Engineer: This site mixes charged side chains, which are costly to pull out of water, with aromatic and aliphatic ones that favor burial. How does a nanobody accommodate both? The target is a bacterial YgjP-like metallopeptidase domain-containing protein.

Its sequence is: MRKSAPEWQPLEQAVTSDIFRAEVEAWARRLGVNPREIHIRPMKRKWASCSSRGRLTFSTDLLHQPAEFRREVIVHELLHLKLPNHGRLFKALLKAYLKQGS

The starting nanobody is: EVQLVESGGGVVQPGGSLRLSCAASGFTSDIPYNYWYRQAAGIERELIASISTIGRIRYVDSVKGRFTISRDNSENTMYLQMNSLRAEDTGLYYCARNELDEDTNSWGRRYWGQGTLVTVSS

Predicted structure:
């Protein structure tokens, strides 16, 4: 019988929590923000959250997502440290940063 | 209510072409993140192509150069042009979508279509 999954497919999308945290910190420097805390924990309804005190929480499910989507979630949450809502400026900055960081 | 509906699957000979469509309805965000997945019998669902919110396109190596993902935001429709089809491309093809939820200021969970079957056989 063949094995159930190709070796490269799921692992190419997965990262460790340490690598993910390093990605968040690199983006924080680029955006010029300083999150107070970065947590990675199970979340059922959201991919991430940002508290008013600068605490970022990211779902462990992100560790298994495509790198491009992880990047979008990271930049989105970090931008909330500057802009609390998804107005026109937020969306413009999100797109600008994502274009730079590929 | 939100819906994703795939179409365009069918039976084709090796070397042939198919064009899959994914029609979206009920979504309100203007910055979607779109995906195509496929699933062969007995194997876990595999991401094969994506278009990000800014239009950046990614492919898995096994389809690069043969498949082309595209999106028409004015019709809320995403496409997968499949050329040079091989027997190993046989499977159920799903479209999927994440989008920013304006009401919760967060990325919503991924929505999935029902799948459309592609069979490549002589």

Analyst: Each step tests that balance by editing the binder and comparing it with the working design, the best so far. Structures and outcomes alike are computed, so every verdict comes from a model rather than an experiment.

Engineer: Take Tyr33 to Phe in CDR1 with Leu100 to Tyr in CDR3. Tyr33 lies against target Glu68, Phe69 and Glu72 and hydrogen-bonds to the Phe69 backbone, while Leu100 touches target His76 and His86. What happens?

Analyst: The pair ranks higher and becomes the working design. Phe33 keeps the same neighbors without the hydrogen bond, and Tyr100 rests on target His76. The hydroxyl at 33 looks dispensable, though neither edit can be credited alone.

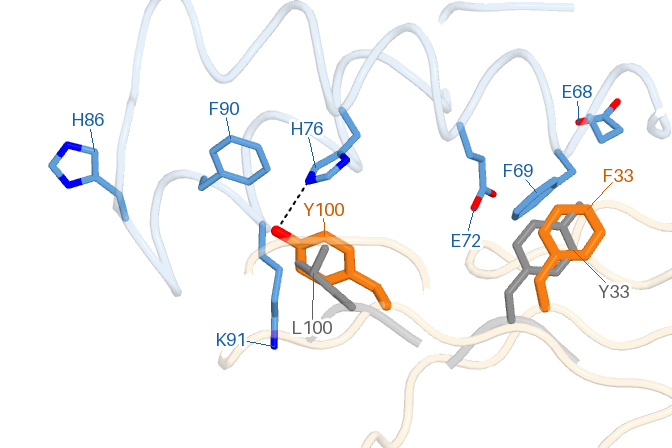
Tyr33 to Phe and Leu100 to Tyr near target Phe69, Glu72 and His76, with old side chains gray, new ones orange and target residues blue. Here and below, any dashes link polar atoms that lie close in one sampled model; the description keeps to bonds found in a majority of the models.

Engineer: Asn105 in CDR3 leans on target His80 and hydrogen-bonds to it through its own backbone. What about Asn105 to Gly?

Analyst: The ranking is essentially unchanged, and Asn105 stays. Glycine loses the packing but keeps the backbone bond, suggesting that this side chain adds little.

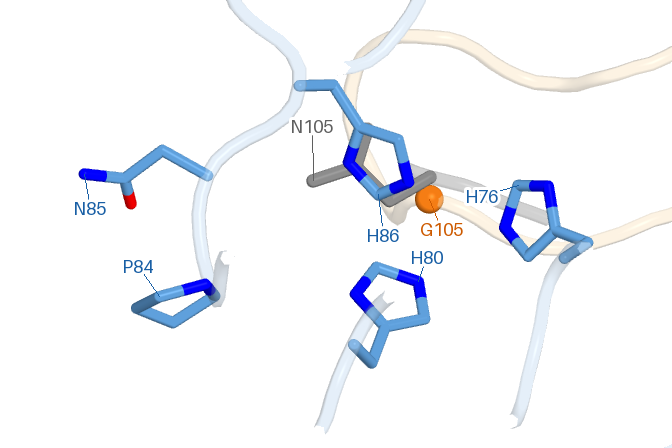
Asn105 to Gly, with target His80, Asn85 and His86.

Engineer: And Trp107 to Lys? That CDR3 ring contacts target Phe69, Glu72, Val73 and His76.

Analyst: It comes out about level, so Trp107 remains. The binder shifts, leaving lysine grazing target Arg45 and Lys46. New contacts elsewhere, with target Trp47, Pro66 and Lys99, may offset the missing ring.

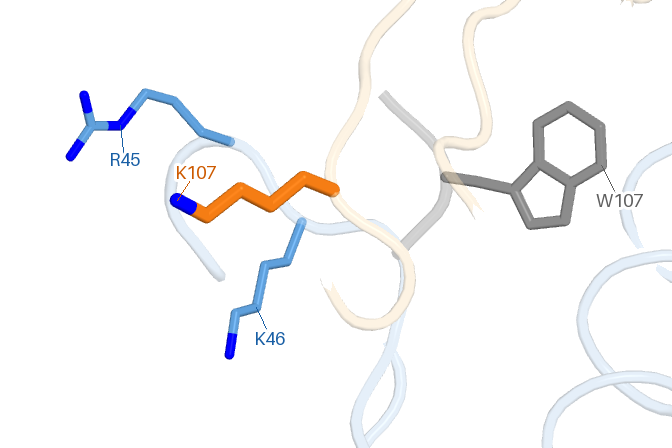
Trp107 to Lys near target Arg45 and Lys46, with the old binder laid onto the new pose.

Engineer: Ser50 in CDR2 only brushes target Leu11. How does Ser50 to Asp fare?

Analyst: It is computed to be unfavorable and is dropped. Aspartate just reaches target Pro66, and binder Arg58 loses its salt bridge to target Glu68. An unpaired charge probably suits these nonpolar surroundings poorly.

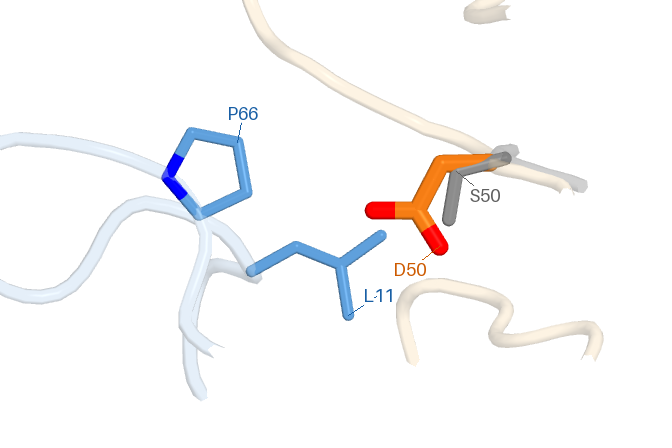
Ser50 to Asp beside target Leu11 and Pro66.

Engineer: Arg56 in CDR2 touches target Glu68, bonds to the target Gly101 backbone and sits near the like-charged target Arg71. Asn98 in CDR3 meets target Phe69. What follows from Arg56 to Trp with Asn98 to Trp?

Analyst: That design ranks far lower and is discarded. The model cannot place the binder reliably, so there are no contacts to interpret. Two bulky rings may crowd the interface, but either could be responsible.

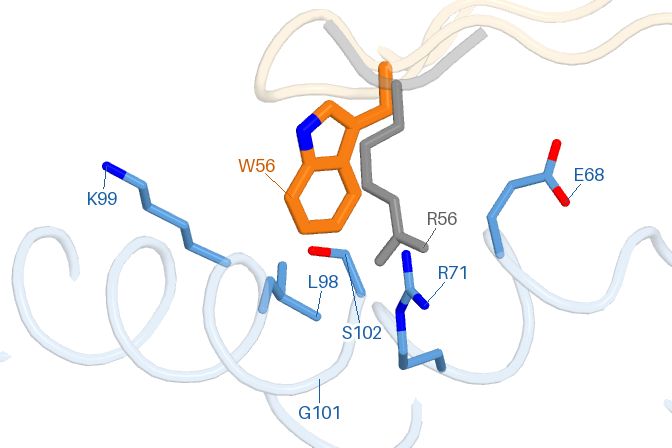
Arg56 to Trp, with target Glu68, Arg71 and Leu98.

Engineer: What about Arg56 to Ile alone, replacing the same contacts with target Glu68 and Gly101?

Analyst: It makes no clear difference, and arginine stays. Isoleucine settles against target Leu98 and Lys99, while binder Ile54 loses touch with that lysine. Nonpolar packing seems to compensate for what arginine supplies.

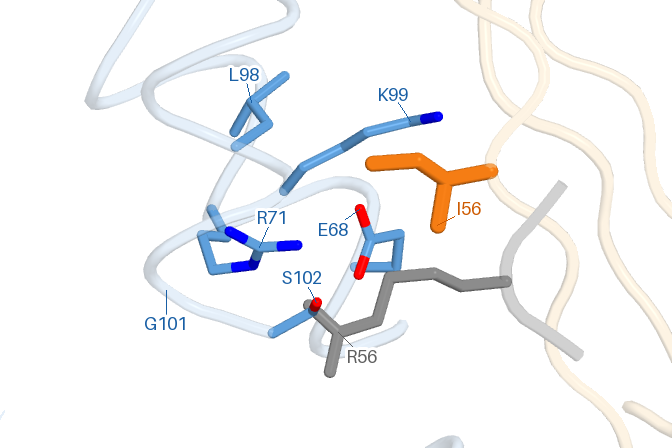
Arg56 to Ile near target Glu68, Leu98 and Lys99.

Engineer: And Arg56 to Ser, shortening the side chain that lies along target Glu68?

Analyst: By the model, this version is less likely to bind, so it is set aside. Serine hydrogen-bonds to target Glu68 but is probably too small to replace the packing of arginine or isoleucine.

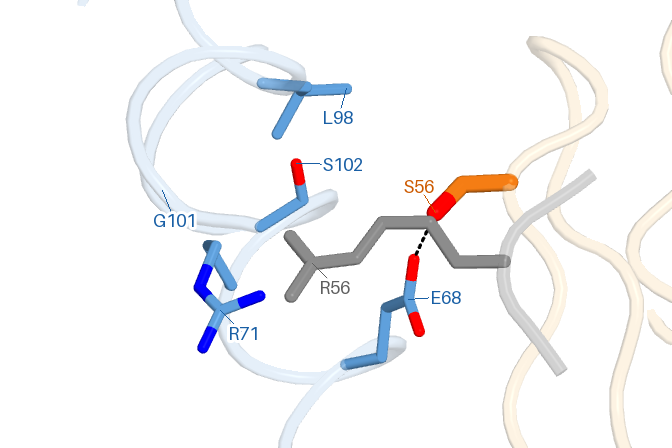
Arg56 to Ser among target Glu68, Arg71 and Gly101.

Engineer: Consider Phe33 to Tyr with Trp107 to Phe. Both existing rings touch target Phe69 and Glu72, with Phe33 also on target Glu68 and Trp107 on target Val73 and His76. Where does that land?

Analyst: It ranks lower, and neither edit is kept. Tyr33 lacks the contact with target Glu68. Phe107 still packs and makes backbone bonds to target Trp47, Ala48 and Glu77, but the pose moves and binder framework Leu47 leaves target Leu11 and Pro66. Those losses may outweigh the local gains.

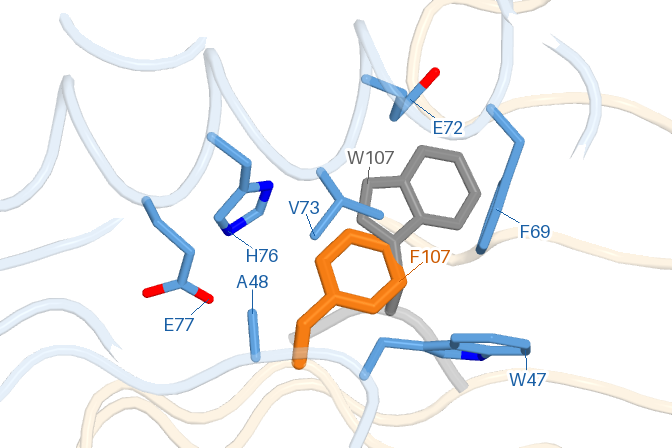
Trp107 to Phe, with target Trp47, Phe69, Val73 and His76.

Engineer: In CDR3, Arg109 skims target Trp47 and Arg110 hydrogen-bonds to target Gln65. What do Arg109 to Ile and Arg110 to Lys do?

Analyst: Together they are computed to be unfavorable, so both arginines stay. In a shifted pose, Ile109 hardly meets target Arg45, while Lys110 contacts target Trp8, Met43 and Trp47 and forms a salt bridge with target Asp61. Binder Gly108 loses its backbone bond to target Trp47, but these mixed changes do not clearly explain the result.

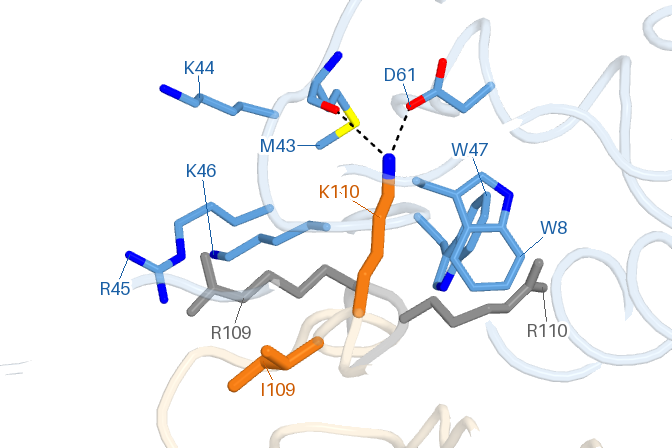
Arg109 to Ile and Arg110 to Lys near target Arg45, Trp47 and Asp61, with the old binder laid onto the new pose.

Engineer: Back at the arginine touching target Glu68 and Gly101, how does Arg56 to Tyr compare?

Analyst: It ranks lower and is not adopted. Tyrosine makes only glancing contact with target Glu68 and Arg71. Despite added contacts in CDR3, the ring apparently finds nothing to replace arginine's interactions.

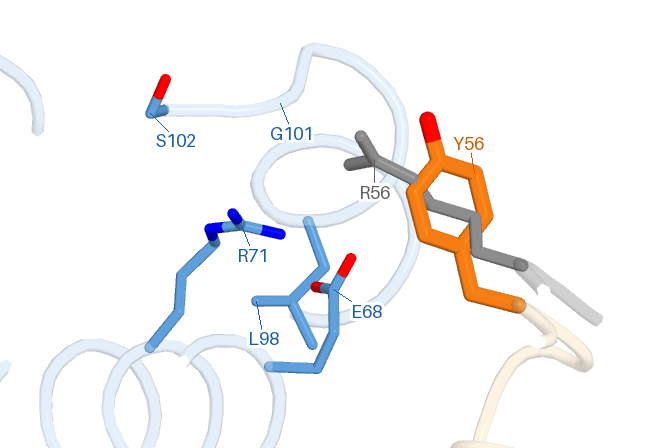
Arg56 to Tyr beside target Glu68, Arg71 and Leu98.

Engineer: Also in CDR2, Thr53 touches and hydrogen-bonds to target Glu72, and Ile54 rests on target Lys95, Leu98 and Lys99. What of Thr53 to Ser with Ile54 to Val?

Analyst: The model finds this design more likely to bind, and both edits carry forward. Ser53 bonds to target Glu72 through both backbone and side chain, while Val54 keeps isoleucine's partners. Smaller residues may let the loop seat better, though their effects are not separated.

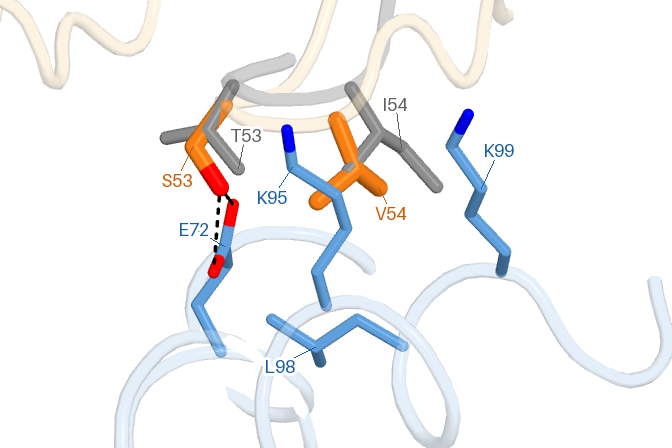
Thr53 to Ser and Ile54 to Val, with target Glu72, Lys95, Leu98 and Lys99.

Engineer: Arg56 now forms a salt bridge with target Glu68 and contacts target Gly101 and Ser102. What does Arg56 to Gln give?

Analyst: A lower rank, so the working design stands. Glutamine hydrogen-bonds to target Arg71 and removes the like-charge pairing, but that seemingly cannot repay the lost salt bridge and packing.

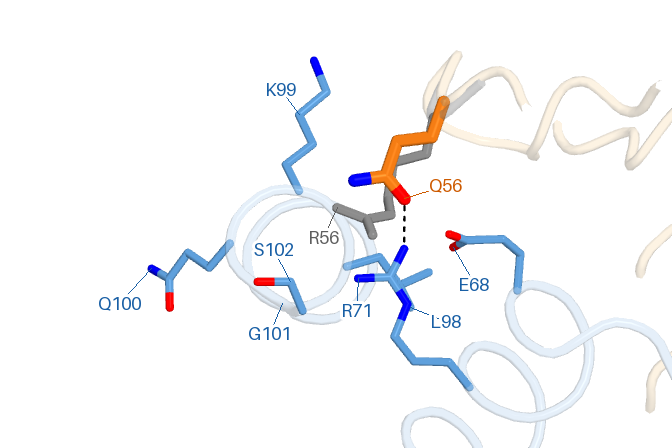
Arg56 to Gln near target Glu68, Arg71 and Ser102.

Engineer: With Arg56 still paired to target Glu68 and Asn98 against target Phe69, what about Arg56 to Phe plus Asn98 to Asp?

Analyst: This step is computed to be favorable and gives the new working design. Phe56 lies on target Leu98 and Lys99, and Asp98 hydrogen-bonds to target Trp47 while still touching Phe69. The pose shifts, adding contacts with target His80, His86 and Leu94 but breaking the salt bridge from binder Glu102 to target Lys91. Nonpolar burial, the new bond or the repositioning could each contribute.

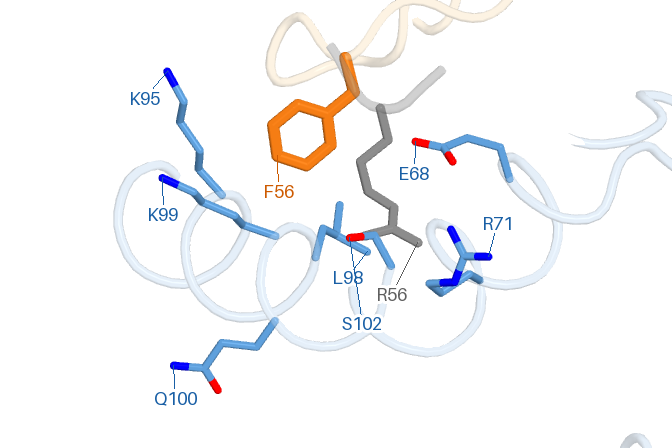
Arg56 to Phe, with target Glu68, Leu98 and Lys99.

Engineer: Asn34 in CDR1 has no consistent target partner. Arg109 now runs along target Arg45, Lys46 and Trp47, bonds to target Ser59 and nearby backbone, and pairs with target Asp61. How about Asn34 to Leu with Arg109 to Lys?

Analyst: Predicted binding becomes less likely, and both are dropped. Lysine keeps the salt bridge but loses the bonds to target Ser59 and the Lys46 backbone. Arginine's broader array of hydrogen-bond donors may matter, although Leu34 could instead disturb the binder itself.

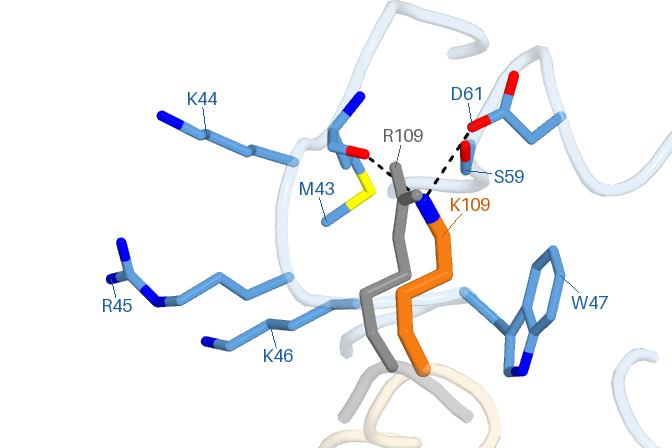
Arg109 to Lys among target Met43, Lys46, Ser59 and Asp61.

Engineer: What happens with Phe56 to Ile, given that the ring covers target Leu98 and Lys99?

Analyst: Isoleucine ranks higher and joins the working design. It holds both contacts and adds target Glu68, so its branched shape probably fits better. Its earlier tie involves a different comparison, against arginine and before the edits at 53, 54 and 98.

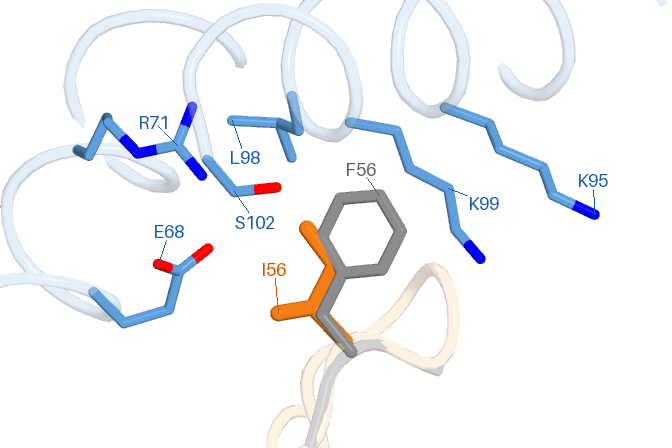
Phe56 to Ile beside target Glu68, Leu98 and Lys99.

Engineer: Val54 sits against target Leu94, Lys95 and Leu98, and Tyr100 against target His76, His80 and His86. What comes of Val54 to Thr with Tyr100 to Leu?

Analyst: The pair is computed to be strongly unfavorable and is rejected. Thr54 touches target Leu98 and Lys99, Leu100 misses target His80, and the shifted binder loses its Asp30 salt bridge to target Lys91. A hydroxyl on a nonpolar patch and a missing ring among histidines are both plausible costs.

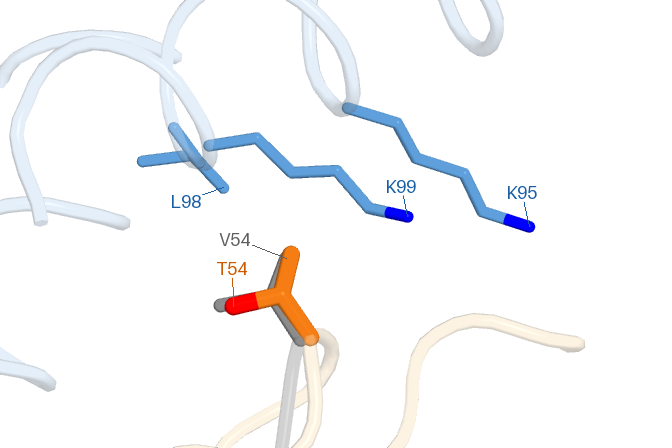
Val54 to Thr near target Lys95, Leu98 and Lys99, with the old binder laid onto the new pose.

Engineer: Which design is best overall?

Analyst: It carries Tyr33 to Phe, Thr53 to Ser, Ile54 to Val, Arg56 to Ile, Asn98 to Asp and Leu100 to Tyr. It ranks far higher than the start, with a confidently predicted interface.

Its sequence is: EVQLVESGGGVVQPGGSLRLSCAASGFTSDIPFNYWYRQAAGIERELIASISSVGIIRYVDSVKGRFTISRDNSENTMYLQMNSLRAEDTGLYYCARDEYDEDTNSWGRRYWGQGTLVTVSS

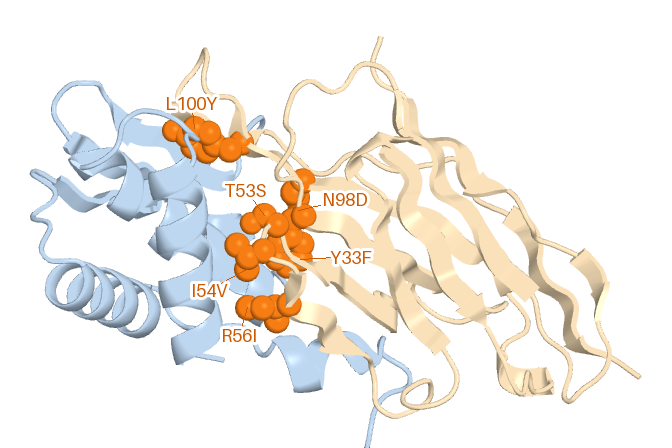
The whole final complex, with the target pale blue, the binder pale orange and side chains that differ from the start as orange spheres.

Engineer: So what does this target want from a binder?

Analyst: The predictions favor nonpolar packing bordered by matched polar groups. In CDR2, that means branched aliphatic residues at 54 and 56 around target Leu98, and a small hydrogen-bond donor at 53 for target Glu72. They favor Phe33 against target Phe69, Tyr100 among the target's histidines, and an acceptor at 98 for target Trp47. Of the retained edits, only isoleucine at 56 is tested alone.

In the modelled complex, binder Asp30, Arg58 and Arg109 pair with target Lys91, Glu68 and Asp61, respectively. Binder Trp107 packs broadly, although the tie with lysine warns that a well-connected residue is not necessarily irreplaceable.

The predictions disfavor aspartate at binder position 50 and serine, glutamine or tyrosine at 56, and both steps that replace Arg109 rank lower. The combinations they most strongly advise against are tryptophans at both 56 and 98, and threonine at 54 with leucine at 100.